The target is a glyoxalase from Flavobacteriaceae, and the sequence used may be a single domain of the protein. Its site consists of an exposed strand and the loop that follows, flanked by aromatic side chains from neighbouring strands and a glutamate from a helix.

Target sequence: MIEEKPTTSTLKSISNNLMVDSVDNTLDFYTNIGFNVLYKSTEKGIAYWAYVKRDNIELFFQSKKSLTKEFPELQEYNTGGALTLWCRVDNISEWYEEIKDKTDIIRPFGITEYNGAKEFVMRDINGFILHFSDFDLISEINKLKDESNK

Starting binder, a 68-residue minibinder: MRELKIKAPPEEDFDQNFFRQAGIELAERGVAVTIDFNAEPEDADEDGPVLTIEQARQRLLELLAELQ

Here is the predicted structure of the unmutated complex.
Amino acid sequence: MIEEKPTTSTLKSISNNLMVDSVDNTLDFYTNIGFNVLYKSTEKGIAYWAYVKRDNIELFFQSKKSLTKEFPELQEYNTGGALTLWCRVDNISEWYEEIKDKTDIIRPFGITEYNGAKEFVMRDINGFILHFSDFDLISEINKLKDESNK
Amino acid sequence: MRELKIKAPPEEDFDQNFFRQAGIELAERGVAVTIDFNAEPEDADEDGPVLTIEQARQRLLELLAELQ
């Protein structure tokens, strides 16, 4: 009998390091919607990397100028492309009312046909798409359990 | 949230990742950090003297050790 070795490698975390045009302008945008700035690297008072957080949501922002020094491969890319961010939200109606006049709403607040979740989509100052939903998988599982017991 | 502001001289080759990681760890311990990496000696003010990069690194390590 051959005993398998346990794995010794663990991925410990992952973070969103978003390329932006201006870190300072991005911080103004995100603090206006309730994020706190928890770390900021500046050069002559101009931010080039920052860490923001609201509730459980953490975001990093790095200026294209700074980021392309670390990754020259990104020189040809524009901000805001090639990804979307999905955020689950409690009390999403209140969240929508809080930010609808502060952000570019590209999909209006509504109820999805397939599961009844409420959702909306915003675009930030850099073109990043954030999708907000109150979808609750635990609630969906409980619905299946209740139907099985009938 | 406690704020900490540090000024350090310009250097092209210093460990950015140390400062980013230290900033994240200090934020978890209630300290919001700003570091200006292009300070001149005459830029010292009420936030403190301009530190070398090594002094700034040591200051953050000492604070992290204190706050554990």

All structures and outcomes here come from computer prediction, not from an assay.

At the start, the binder's second strand and following loop pair with the target's strand, with backbone hydrogen bonds from binder V33, I35 and F37 to target L38, K40 and T42. The binder's first helix lies against target Y48, W49, Y51 and F60. Each variant is built on and compared with the template, the best design so far.

## Variant 1

P9A makes predicted binding much stronger. Neither residue has a steady target contact at this binder loop position. Elsewhere, binder D36 gains packing on target K44 and a hydrogen bond to the G45 backbone, while binder N38 trades packing on K44 for a hydrogen bond to target E43. Removing proline's constraint may let the binder settle differently, but any effect is indirect. P9A joins the template.

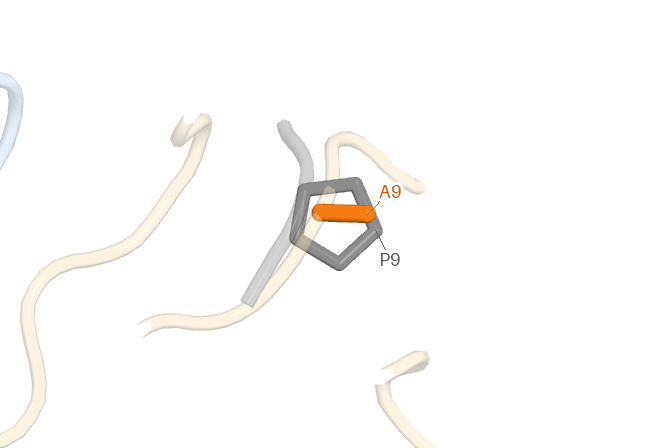
P9A, with no target residue near enough to draw; close-ups show old side chains in gray, new ones in orange and target residues in blue. These views use one predicted model apiece and draw its polar contacts as dashes; the discussion ignores those that don't recur across predictions.

## Variant 2

Q16M+I24Q+N38D+E46D ranks far worse. Binder M16 still touches target Y48 but loses glutamine's hydrogen bond, and Q24 sets a polar amide against target Y51 and F60. Binder D38 exchanges hydrogen bonds for a salt bridge with target K44, while position 46 stays off the interface. The helix substitutions are plausible costs, though neither is isolated.

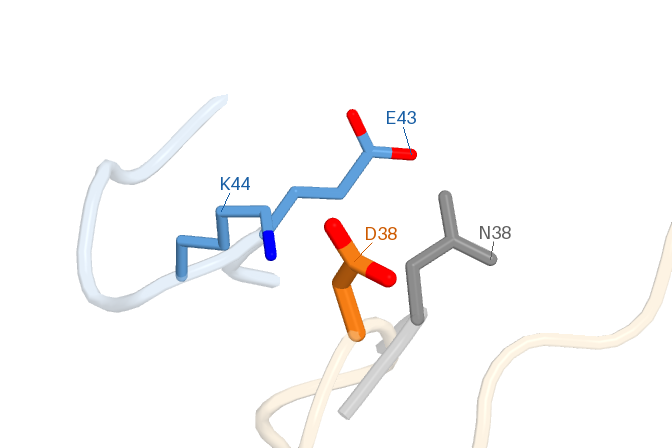
N38D beside target E43 and K44.

## Variant 3

With F14M+R20Q+V33M+F37Q, predicted binding is much weaker, and no reliable complex emerges. Glutamine cannot reproduce binder R20's salt bridge to target E70, or F37's aromatic packing on target S41 and Y48. Either loss could matter, as could the methionines. The template stands.

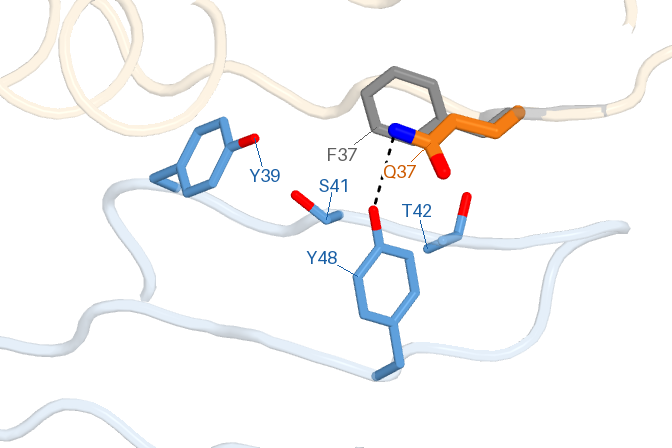
F37Q with target Y39, S41, T42 and Y48.

## Variant 4

V33T+I35V strengthens the modelled interaction. Both binder strand positions keep their pairing and their packing on target Y39, although position 35 loses an additional backbone hydrogen bond to target T42. Threonine and valine are β-branched and suit a strand, but the contacts do not explain the gain. Both are carried forward.

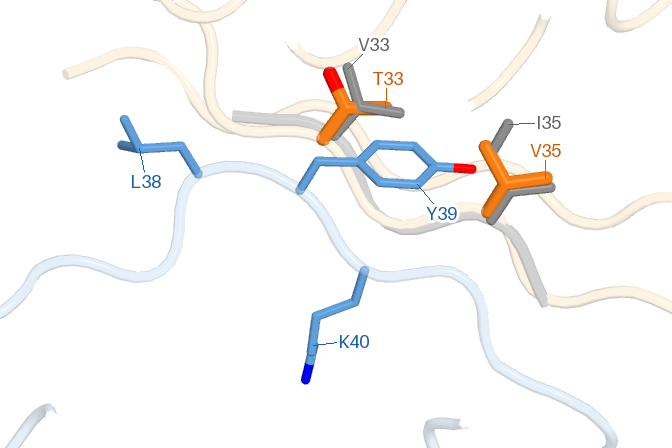
V33T and I35V with target L38, Y39 and K40.

## Variant 5

M1R+F14Q+F19I+T33A ranks far below the template. Binder position 1 loses most of its packing on target L38, position 14 loses a faint contact with target Y48, and position 19 still grazes target Y39. Binder A33 keeps threonine's contacts, and I24 and D36 add packing on target W49 and T42, respectively. Alanine's lower strand propensity or the loss of two phenylalanines might unsettle the binder.

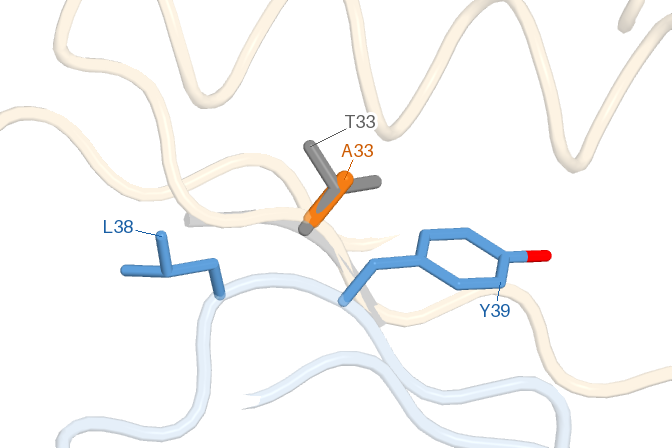
T33A beside target L38 and Y39.

## Variant 6

D36E+F37L weakens predicted binding sharply. Binder E36 keeps aspartate's hydrogen bonds and spreads onto target T42 and E43, but neighbouring N38 loses its backbone hydrogen bond to target K44. Binder L37 still meets target Y48 but no longer packs on S41. The longer acid may shift the loop, or leucine may fill the ring's space poorly.

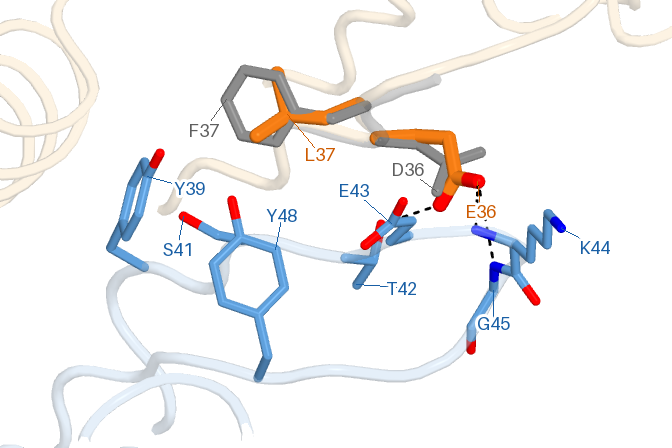
D36E and F37L with target Y39, Y48 and the stretch from S41 to G45.

## Variant 7

For I24R+T33V, the modelled interaction gets weaker. Binder R24 still packs on target Y51 and F60 and adds a salt bridge to target E58. Restoring V33 leaves that position's contacts unchanged. A charge may be costly on this aromatic patch, or the reversion may undo part of the earlier gain.

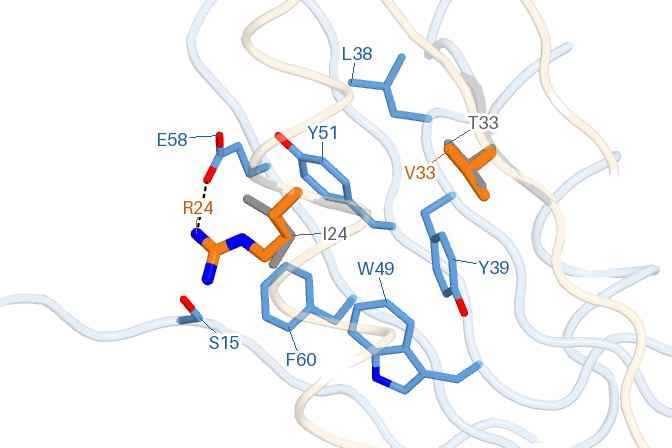
I24R and T33V among target residues including L38, Y39, Y51, E58 and F60.

## Variant 8

V35R+N38G ranks far worse, with no dependable placement on the target. Arginine replaces the compact binder valine that packed on target Y39, bringing positive charge near target K40. Glycine removes the binder side chain that bonded to target E43 and probably loosens the loop. Either could disrupt the pairing.

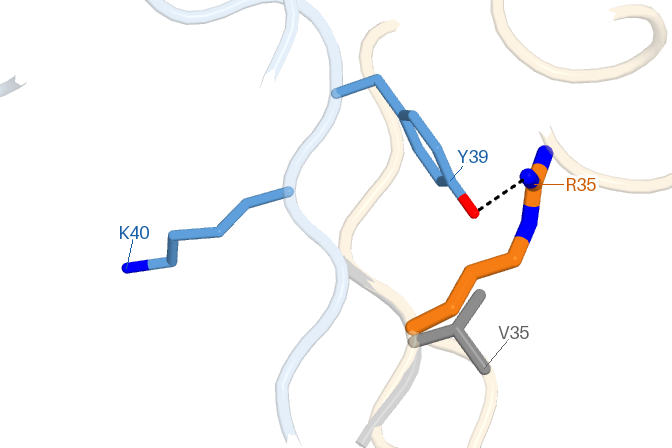
V35R beside target Y39 and K40.

## Variant 9

G23L alone makes predicted binding much weaker, and the binder's position becomes uncertain. In the template, this helix glycine only brushes target L38 and Y39. The likely inference is that its value lies in leaving room, and that leucine obstructs the helix's approach.

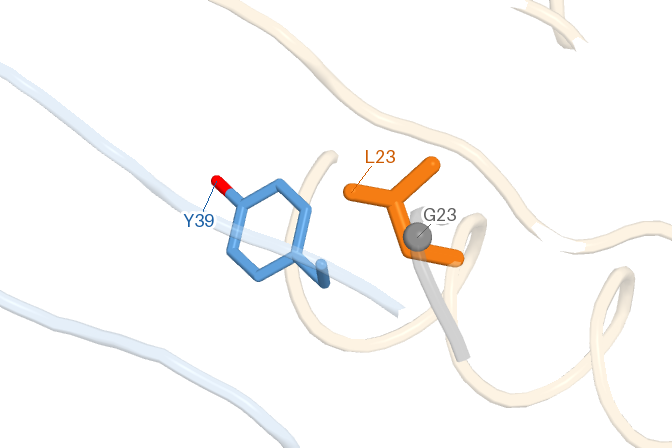
G23L beside target Y39.

## Variant 10

The modelled interaction falls steeply with R20K+T34L. Binder K20 retains packing on target W49 and the salt bridge to E70, and L34 still packs on target K40. Only binder D36's packing on target K44 disappears, so the contacts explain little. Arginine's flat guanidinium may suit tryptophan better, or threonine may better support the strand.

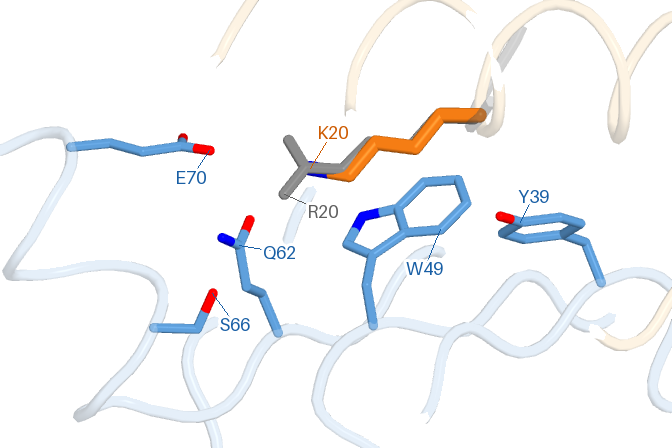
R20K with target Y39, W49, Q62, S66 and E70.

## Variant 11

Q16V+V35Q+D36Y+E40W leaves predicted binding much weaker, without a credible bound arrangement. Valine cannot make binder Q16's hydrogen bond to target Y48, and glutamine puts a polar group where V35 met target Y39. Tyrosine replaces the small acid that bonded to target T42, K44 and G45, and tryptophan adds bulk nearby. Their effects cannot be separated.

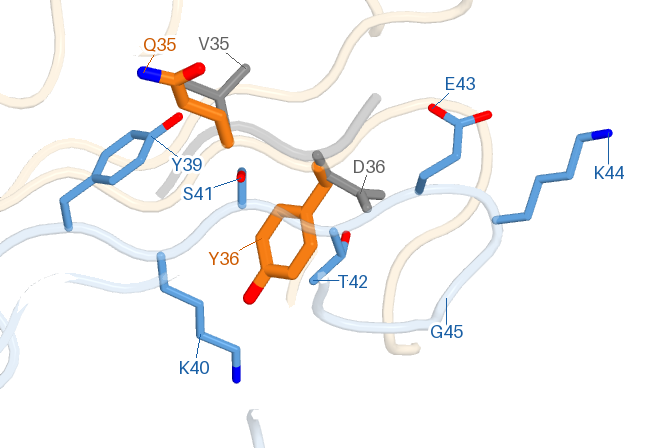
V35Q and D36Y along the target stretch from Y39 to G45.

## Variant 12

R20H+A32Y ranks much worse. Binder H20 stays on target W49 and hydrogen-bonds to target S41, but the salt bridge to E70 is gone, as might be expected of a shorter, mostly neutral side chain. Binder Y32 touches target L38 as alanine did, although its bulk could also contribute.

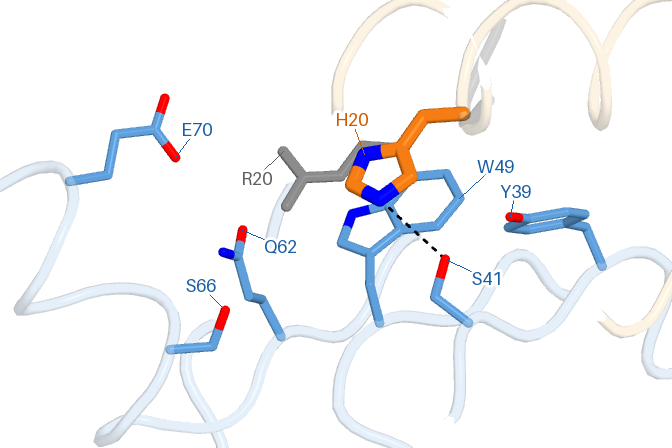
R20H with target Y39, S41, W49, Q62, S66 and E70.

## Variant 13

Predicted binding drops heavily with R20E+I24M+A32S+F37M. Binder E20 loses the salt bridge and probably repels target E70. Binder M37, like leucine earlier, keeps target Y48 but loses S41. Binder M24 and S32 retain their partners, while D36 and N38 each loosen their hold on target K44. The charge reversal and the missing ring are both suspects.

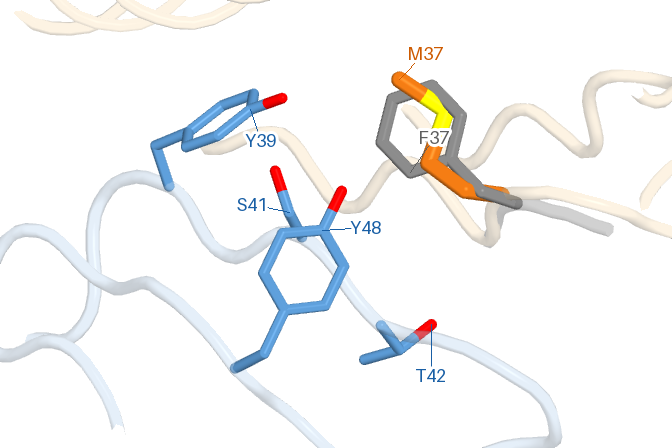
F37M with target Y39, S41, T42 and Y48.

## Variant 14

N38L weakens the modelled interaction. Binder asparagine had packed on target E43 and hydrogen-bonded to E43 and K44, whereas leucine merely grazes K44. A new backbone hydrogen bond from binder F37 to K44 does not compensate. This single substitution suggests that a polar side chain better suits the charged loop.

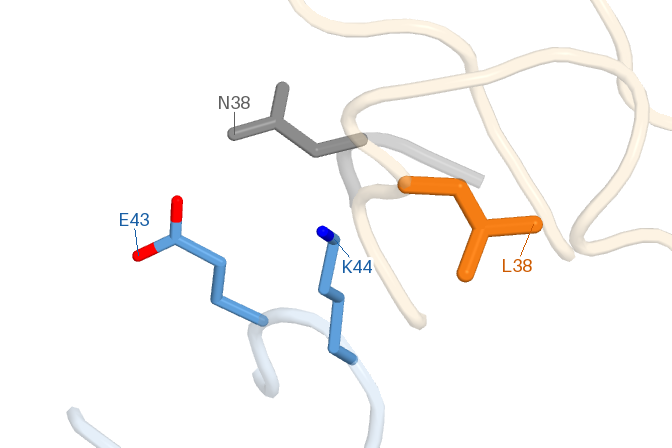
N38L beside target E43 and K44.

## Variant 15

F19S+D36K ranks far behind the template. Binder S19 gains hydrogen bonds to target Y39, but K36 gives up aspartate's bonds to target T42 and the K44 and G45 backbone. Binder N38 also loses its bond to K44. Lysine cannot accept hydrogen bonds as a carboxylate does, a likely cost, though removing F19 may also affect the fold.

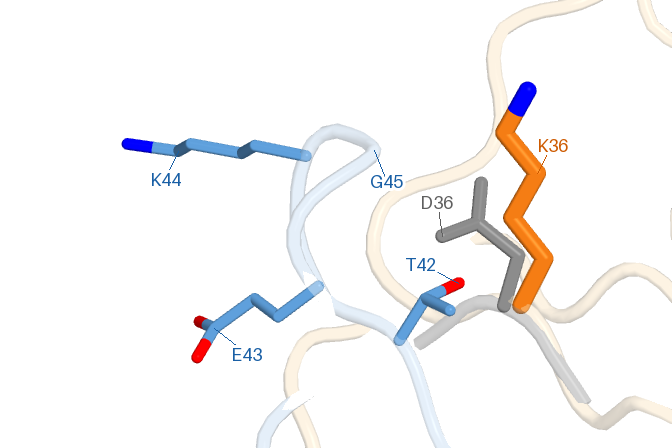
D36K with target T42, E43, K44 and G45.

## Variant 16

With R20F+G23I+V31N+V35T, predicted binding is far weaker and the complex cannot be modelled with confidence. Phenylalanine cannot form binder R20's salt bridge to target E70, and isoleucine fills the position where leucine fared badly. Binder positions 31 and 35, near target L38 and Y39, also become more polar. Crowding at position 23 fits the earlier result but is not isolated here.

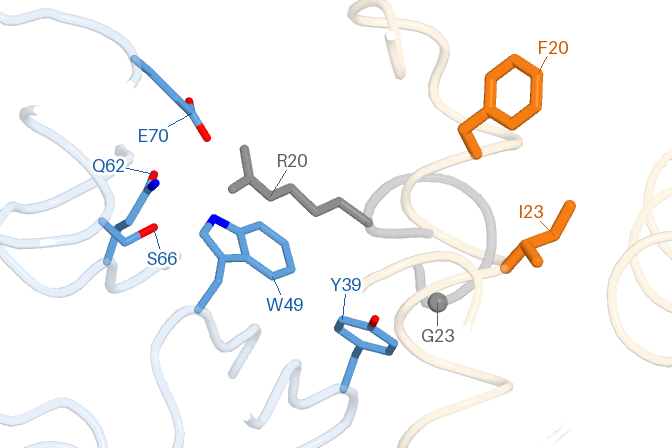
R20F and G23I laid onto the template's pose, with target Y39, W49, Q62, S66 and E70.

## Variant 17

E12P+N38D+E40S+E62D makes predicted binding stronger. Binder S40 hydrogen-bonds to target K44, which glutamate had only skimmed. Binder D38 loses the hydrogen bond to target E43 but packs on E43 and K44 and keeps the backbone bond to K44. Binder D36 shifts its packing from K44 to target T42 and E43, while positions 12 and 62 have no steady target contact.

A better loop fit is plausible, but no substitution earns sole credit, and N38D also appeared in the much weaker variant 2. All four enter the template.

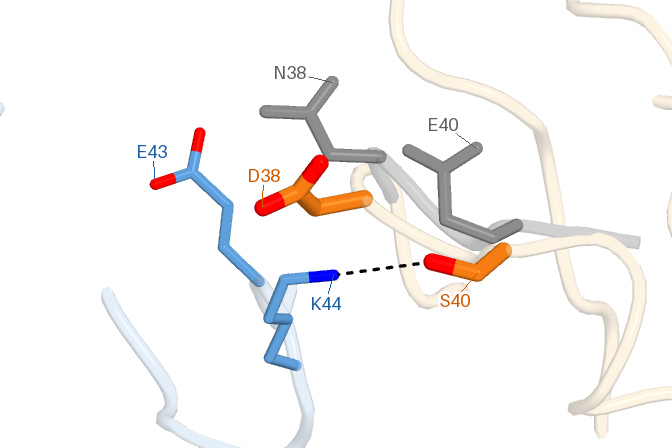
N38D and E40S beside target E43 and K44.

## Variant 18

F14K+D36I+F37K+S40R ranks far worse. Binder I36 loses the hydrogen bonds to target T42, K44 and G45, and K37 gains one to target Y48 but loses packing on S41. Binder K14 and R40 have no steady target contact. Binder Q16's bond to Y48 and T34's packing on target K40 also vanish. Losing the acid and the ring while adding positive charge near the target's lysines probably disturbs the fit.

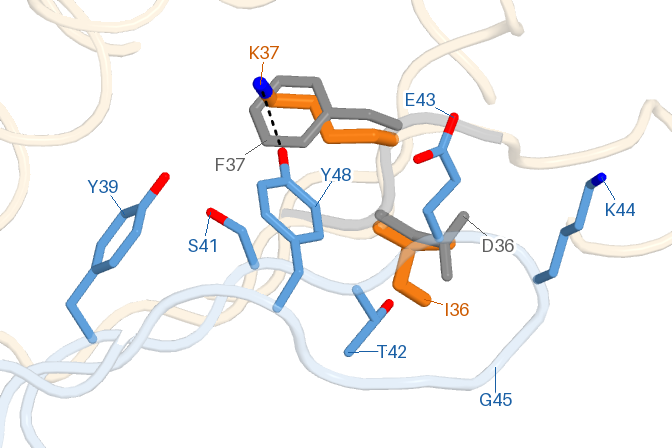
D36I and F37K with target Y39, Y48 and the stretch from S41 to G45.

## What the target wants

The best design is variant 17, carrying P9A+E12P+V33T+I35V+N38D+E40S+E62D. It ranks far better than the start, and its interface is predicted with confidence.

Final binder: MRELKIKAAPEPDFDQNFFRQAGIELAERGVATTVDFDASPEDADEDGPVLTIEQARQRLLDLLAELQ

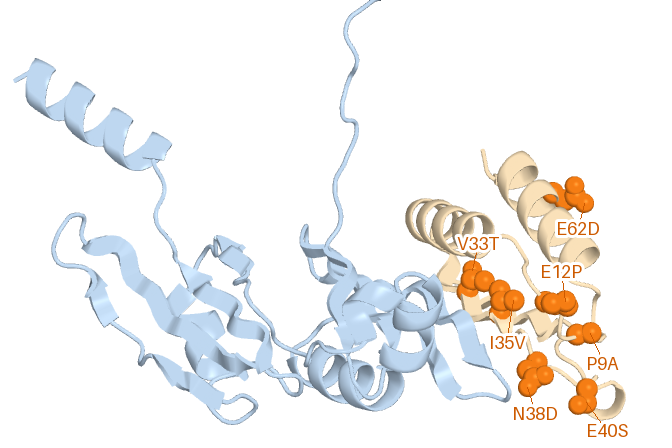
The final complex, with the target in pale blue, the binder in pale orange and side chains that differ from the start as orange spheres.

The predictions favor a binder strand paired with target L38, K40 and T42, with compact β-branched residues at binder positions 33 to 35. Beyond it, they favor aspartate at binder 36 to bond with target T42, K44 and G45, phenylalanine at 37 against target S41 and Y48, and small polar residues at 38 and 40 facing the target's loop.

On the binder's helix, they favor Q16 against target Y48, R20 reaching target W49 and E70, glycine at 23, and hydrophobic I24 on target Y51 and F60. Away from the interface, alanine is preferred to proline at binder position 9.

The clearest things to avoid, each tested alone, are bulk at binder 23 and a hydrophobic residue such as leucine at 38. Every variant replacing binder R20, D36 or F37 also ranks far worse, even with conservative substitutions, although those always came with other changes.